# Mutating a nanobody against UPF0235 protein FI711_00055

The target was UPF0235 protein FI711_00055, from the SAR202 cluster.

Target sequence: MPLKKSESPQLPEAQSKEARCVLKVRVQAKASKNLVEGYVGDTFRLQVTAPPENGKANAAVIALLAAALDINRSRLTIIKGTRSRDKIVGVESLTLEEAGRRLTSATQ

Starting nanobody, numbered sequentially along the chain: QVQLQESGGGLVQAGGSLRLSCAASGRTFSNYNVGWFRQAPGKEREFVAAIYANVPLTKYVDSVKGRFTISRDNSKNTVYLEMNSLKPEDTAVYYCGAVDELRTRILSAEDFDYWGQGTQVTVSS

Every structure and every verdict on binding here came from computation, not from experiment.

## CDR2 and CDR3 around the target's Ala67

The first mutant carried methionine in place of both Lys59 and Thr104, and was predicted to be very harmful. In the parent, Lys59 of CDR2 hydrogen-bonded to the backbone of target Ala67 and formed a salt bridge with target Asp70. Thr104 of CDR3 lay against the target's Ala66, Ala67 and Arg73 and hydrogen-bonded to its Ile71 backbone. Methionine offers neither charge nor hydroxyl, and the mutant had no reliable placement. Either mutation could have been responsible.

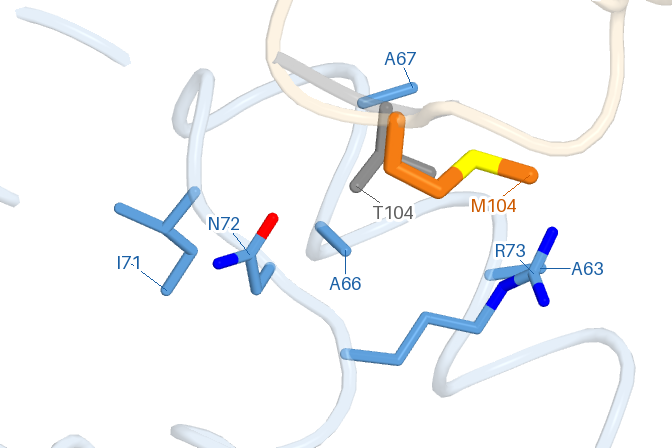
Methionine in place of Thr104, overlaid on the parent's pose near target Ala66, Ala67, Ile71 and Arg73, with the old side chain gray, the new one orange and target residues blue. Each close-up shows one of several predicted models, with close polar atoms joined by dashes; the text follows the consensus of the predictions, so the two can differ.

Tryptophan in place of Tyr52, in CDR2, was expected to hurt badly. The tyrosine rested on target Ala67 and hydrogen-bonded to its backbone, whereas the mutant could not be positioned with confidence. Tryptophan's larger ring system probably could not reproduce that geometry.

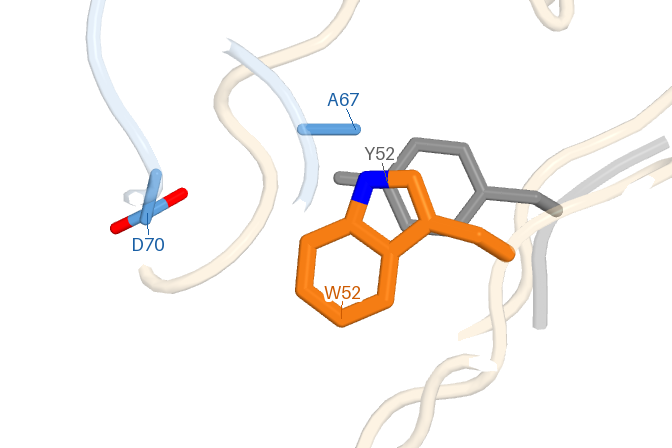
Tryptophan in place of Tyr52, with target Ala67 and Asp70.

Methionine in place of Leu57, also in CDR2, was predicted to be harmful. The leucine touched target Ala67 and Ala106, both in helices. Methionine is similarly hydrophobic, yet the binding mode became uncertain, perhaps because a flexible, unbranched chain fitted these small residues less snugly.

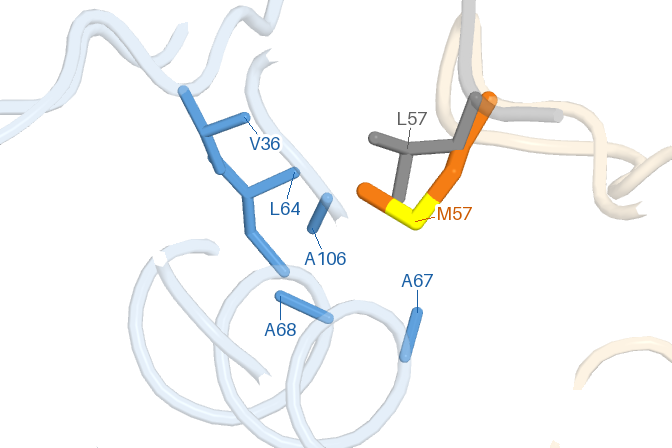
Methionine in place of Leu57, near target Val36, Ala67, Ala68 and Ala106.

With aspartate in place of Tyr52, the predicted harm was large. No dependable complex emerged. Aspartate has no ring to cover target Ala67, cannot ordinarily donate a hydrogen bond, and may have been repelled by target Asp70.

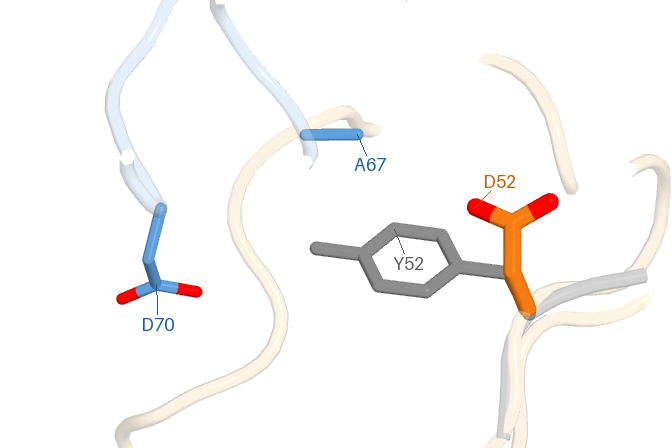
Aspartate in place of Tyr52, overlaid on the parent's pose beside target Ala67 and Asp70.

Phenylalanine in place of Tyr52, together with glycine in place of Arg105, was expected to hurt severely. The first mutation removed the hydroxyl that presumably bonded to target Ala67. The second removed a CDR3 side chain that lay along target Asp70 and Ile71, and may have loosened the loop. The mutant's pose was unresolved, and the two effects could not be separated.

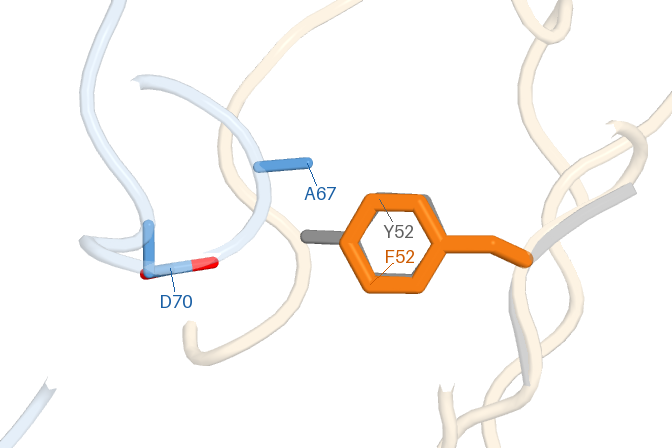
Phenylalanine in place of Tyr52, overlaid on the parent's pose beside target Ala67 and Asp70.

Tyrosine in place of Leu57 was predicted to be very harmful. Where leucine had met target Ala67 and Ala106, the mutant gave no trustworthy arrangement. Taken with methionine, this suggested a site sensitive to shape, with little room for an aromatic ring.

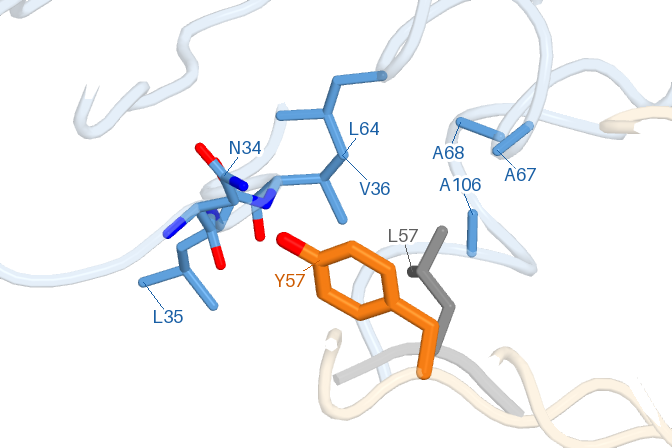
Tyrosine in place of Leu57, overlaid on the parent's pose among target Val36, Leu64, Ala67, Ala68 and Ala106.

## Positions near the target's Asp70

Lysine in place of Ile106, in CDR3, was expected to hurt greatly. The isoleucine hydrogen-bonded to target Asp70 through its own backbone, which lysine could in principle also do, so the contacts did not explain why the pose became unreliable. The branched side chain may have helped hold the loop in shape.

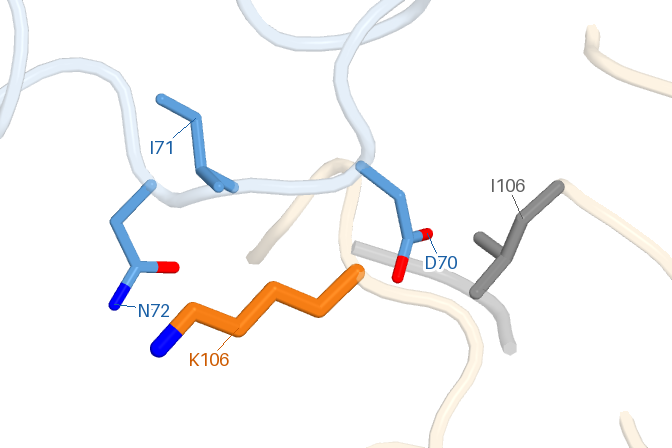
Lysine in place of Ile106, overlaid on the parent's pose near target Asp70, Ile71 and Asn72.

Serine in place of Tyr52 was predicted to be highly harmful. No convincing pose replaced the parent's contacts with target Ala67. Serine retains a hydroxyl, but probably held it too far away to bond, and it had no ring for packing.

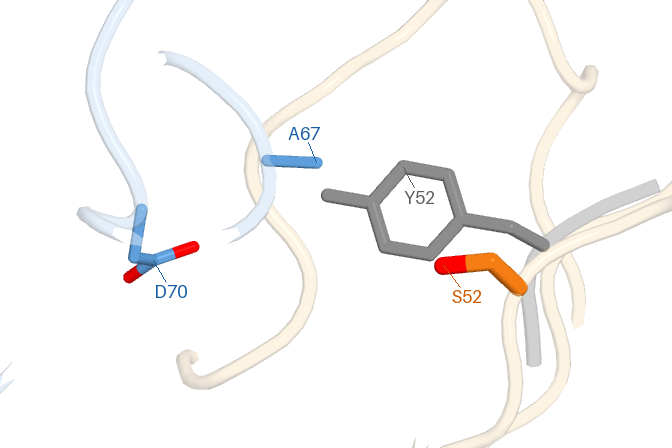
Serine in place of Tyr52, with target Ala67 and Asp70.

A mutant with leucine in place of Lys59 and phenylalanine in place of Thr104 was expected to hurt a great deal. Its placement was uncertain. Leucine could not pair with target Asp70, while phenylalanine could not hydrogen-bond to target Ile71 and may have crowded the adjacent helix. Neither mutation could be blamed individually.

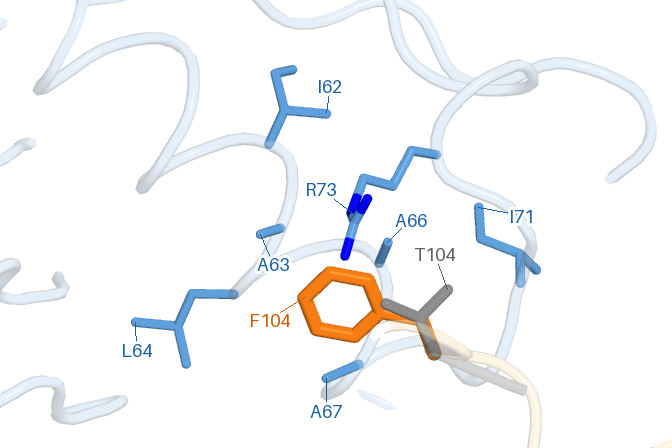
Phenylalanine in place of Thr104, overlaid on the parent's pose near target Ala63, Ala66, Ala67, Ile71 and Arg73.

## Along the target helix from Ala63 to Ala68

Isoleucine in place of Val55, in CDR2, was predicted to be helpful, and this mutant became the parent. Valine had touched target Asn34 and Leu64, while isoleucine touched only Leu64. The pose shifted, however, and binder Leu57 gained contacts with target Val36 and Ala68. The extra carbon may have reseated the loop on this hydrophobic patch, so that the benefit arose partly at a nearby residue.

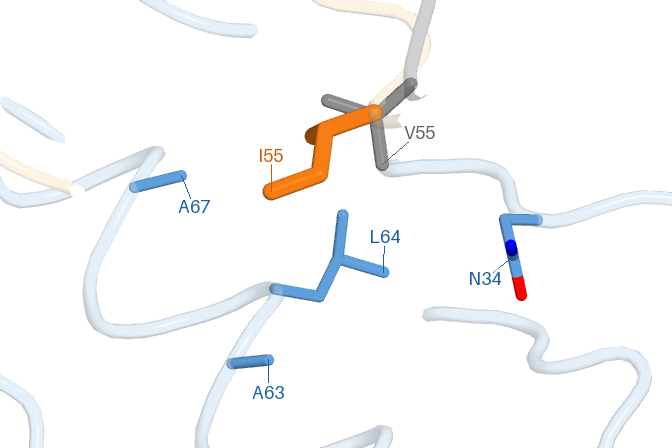
Isoleucine in place of Val55, near target Asn34, Ala63, Leu64 and Ala67.

On the new parent, glutamine in place of Thr104 was expected to hurt badly. Threonine's packing against the helix and its bond to target Ile71 gave way to an uncertain pose. Because glutamine can also form hydrogen bonds, polarity alone seemed insufficient. Like methionine and phenylalanine, it was probably too large for the site.

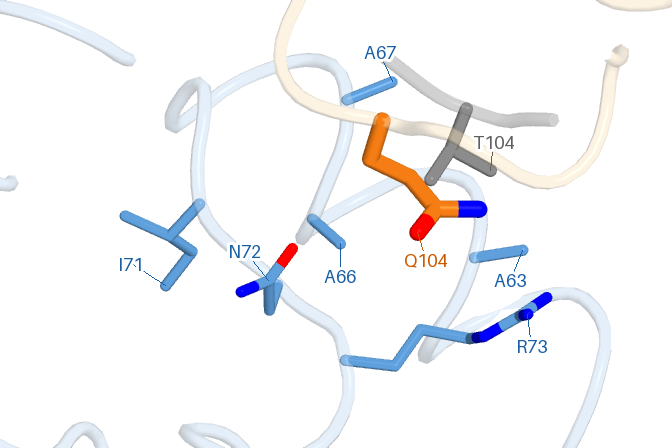
Glutamine in place of Thr104, near target Ala66, Ala67, Ile71 and Arg73.

Isoleucine in place of Leu57, combined with serine in place of Leu102 in CDR3, was expected to help, and both mutations were carried forward. Ile57 kept target Val36, Ala67 and Ala68 but lost target Ala106. Ser102 preserved the leucine's backbone hydrogen bond to target Arg73. Elsewhere, binder Pro56 reached target Leu64, and binder Thr104 left target Ala67. These small shifts did not clearly explain the gain, and neither mutation could be credited alone.

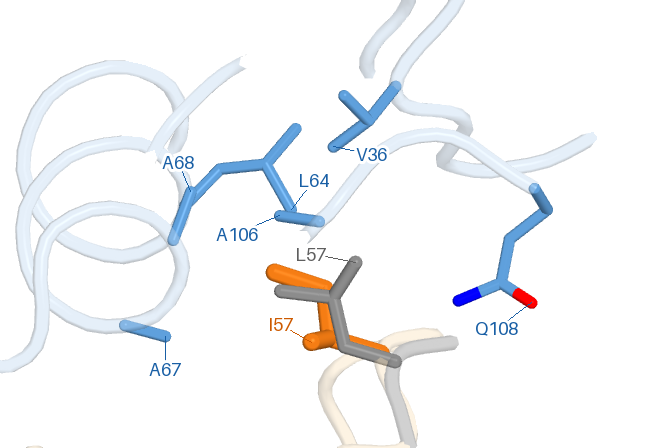
Isoleucine in place of Leu57, near target Val36, Ala67, Ala68 and Ala106.

## CDR2 beside the target's Lys33 to Leu35

Valine in place of Pro56 was predicted to be very helpful, and it joined the parent. Proline had rested on target Asn34 and Leu64. Valine instead lay against target Lys33 and the strand residue Leu35, and formed a backbone-to-backbone hydrogen bond with target Asn34. Proline lacks a backbone NH and restricts the chain, so replacing it plausibly allowed this strand-like pairing. Nearby, binder Ile55 sat against target Leu64 rather than Ala67, and binder Ile57 traded target Val36 for Ala106.

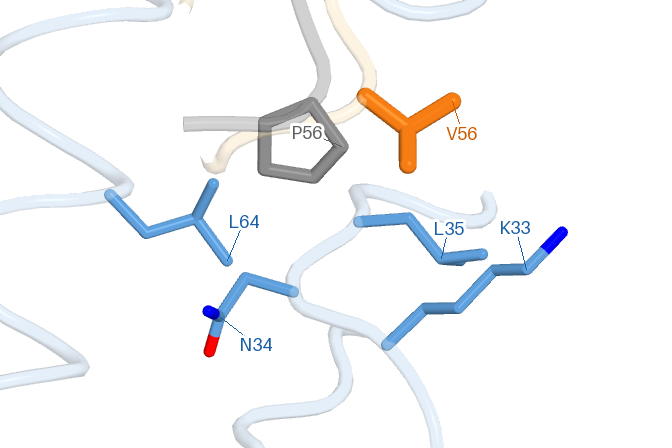
Valine in place of Pro56, with target Lys33, Asn34, Leu35 and Leu64.

The next mutant, with glutamine in place of Val56 and asparagine in place of Arg105, was predicted to be harmful. Gln56 retained the contacts with target Lys33 and Leu35 and the backbone bond to target Asn34. Asn105 still touched target Asp70 and Ile71. The contacts therefore left the decline unexplained. Losing valine's preference for extended backbones, or arginine's positive charge near the aspartate, might have mattered.

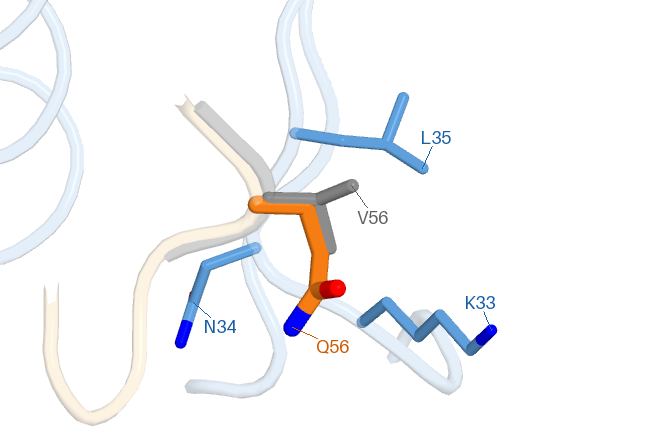
Glutamine in place of Val56, with target Lys33, Asn34 and Leu35.

## The target's Ala67 and the Asp70 loop

Tyrosine in place of Arg105 was expected to hurt severely. Arginine had contacted target Asp70 and Ile71, but tyrosine kept only Asp70. Binder Lys59 gained a bond to the backbone of target Ala68, and binder Thr104 reached target Ala63. Against that, the binder lost the hydrogen bonds from its Tyr52 to target Ala67 and from its Ile106 to target Asp70, along with Ile57's contact with target Ala106. The rigid, uncharged ring seemed to have disturbed both binding loops.

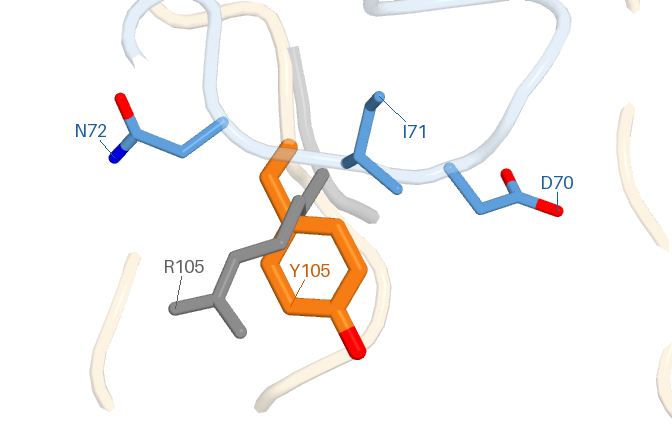
Tyrosine in place of Arg105, with target Asp70, Ile71 and Asn72.

Lysine in place of Ile106, now on the updated parent, was again predicted to be very harmful. The parent's backbone bond to target Asp70 gave way to an unsettled pose, as before. A positive charge near an acidic residue apparently could not make up for losing the isoleucine.

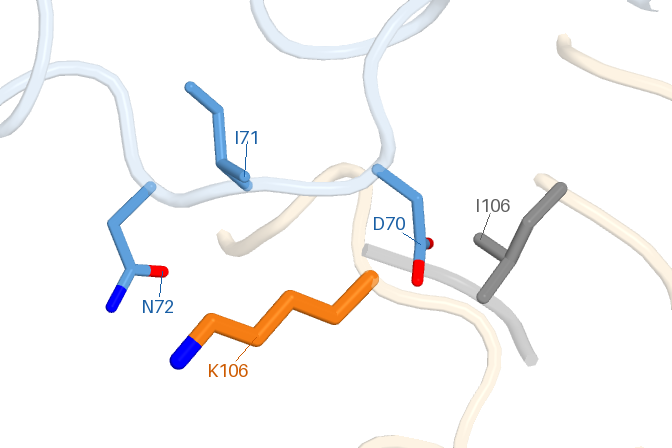
Lysine in place of Ile106, overlaid on the updated parent's pose near target Asp70, Ile71 and Asn72.

For leucine in place of Tyr52, the expected harm was large. Leucine only grazed target Ala67 and made no hydrogen bond to it. With the other replacements here, this suggested that the site needed both tyrosine's reach and its hydroxyl.

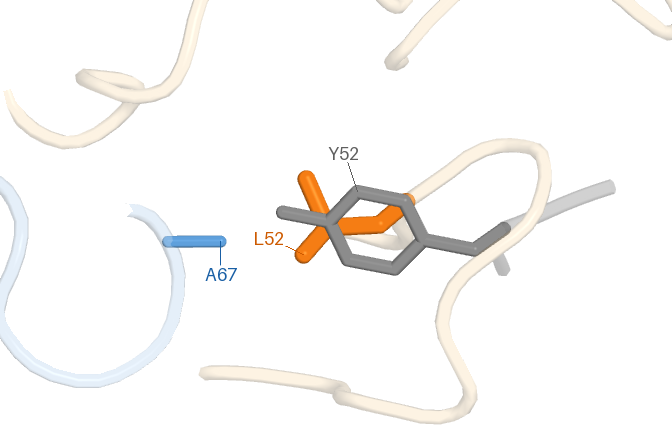
Leucine in place of Tyr52, with target Ala67.

## What the target wanted

The best design carried Ile55, Val56, Ile57 and Ser102. It was predicted to bind far better than the starting nanobody, with a confidently modelled interface.

Its sequence: QVQLQESGGGLVQAGGSLRLSCAASGRTFSNYNVGWFRQAPGKEREFVAAIYANIVITKYVDSVKGRFTISRDNSKNTVYLEMNSLKPEDTAVYYCGAVDESRTRILSAEDFDYWGQGTQVTVSS

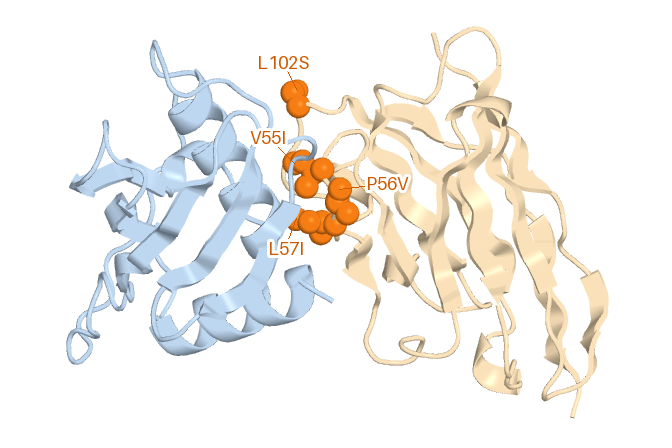
The whole final complex, with the target pale blue, the binder pale orange and the side chains that differ from the start as orange spheres.

The predictions favored compact, branched hydrophobic residues at binder positions 55 to 57. Ile55 met target Leu64, and Ile57 met target Ala67, Ala68 and Ala106, at a site where methionine and tyrosine fared poorly. The largest gain came from valine in place of Pro56, which paired with the backbone of target Asn34. The backbone of binder Asn54 bonded to that residue too.

Around target Ala67 and Asp70, the predictions favored the original chemistry: tyrosine at binder position 52, a small hydroxyl-bearing threonine at 104, arginine at 105 and isoleucine at 106, with Leu107 resting on the aspartate. Binder Lys59 supplied the salt bridge, although it was never mutated alone. The changes they disfavored were replacing Tyr52, enlarging Thr104, and putting tyrosine at 105 or lysine at 106.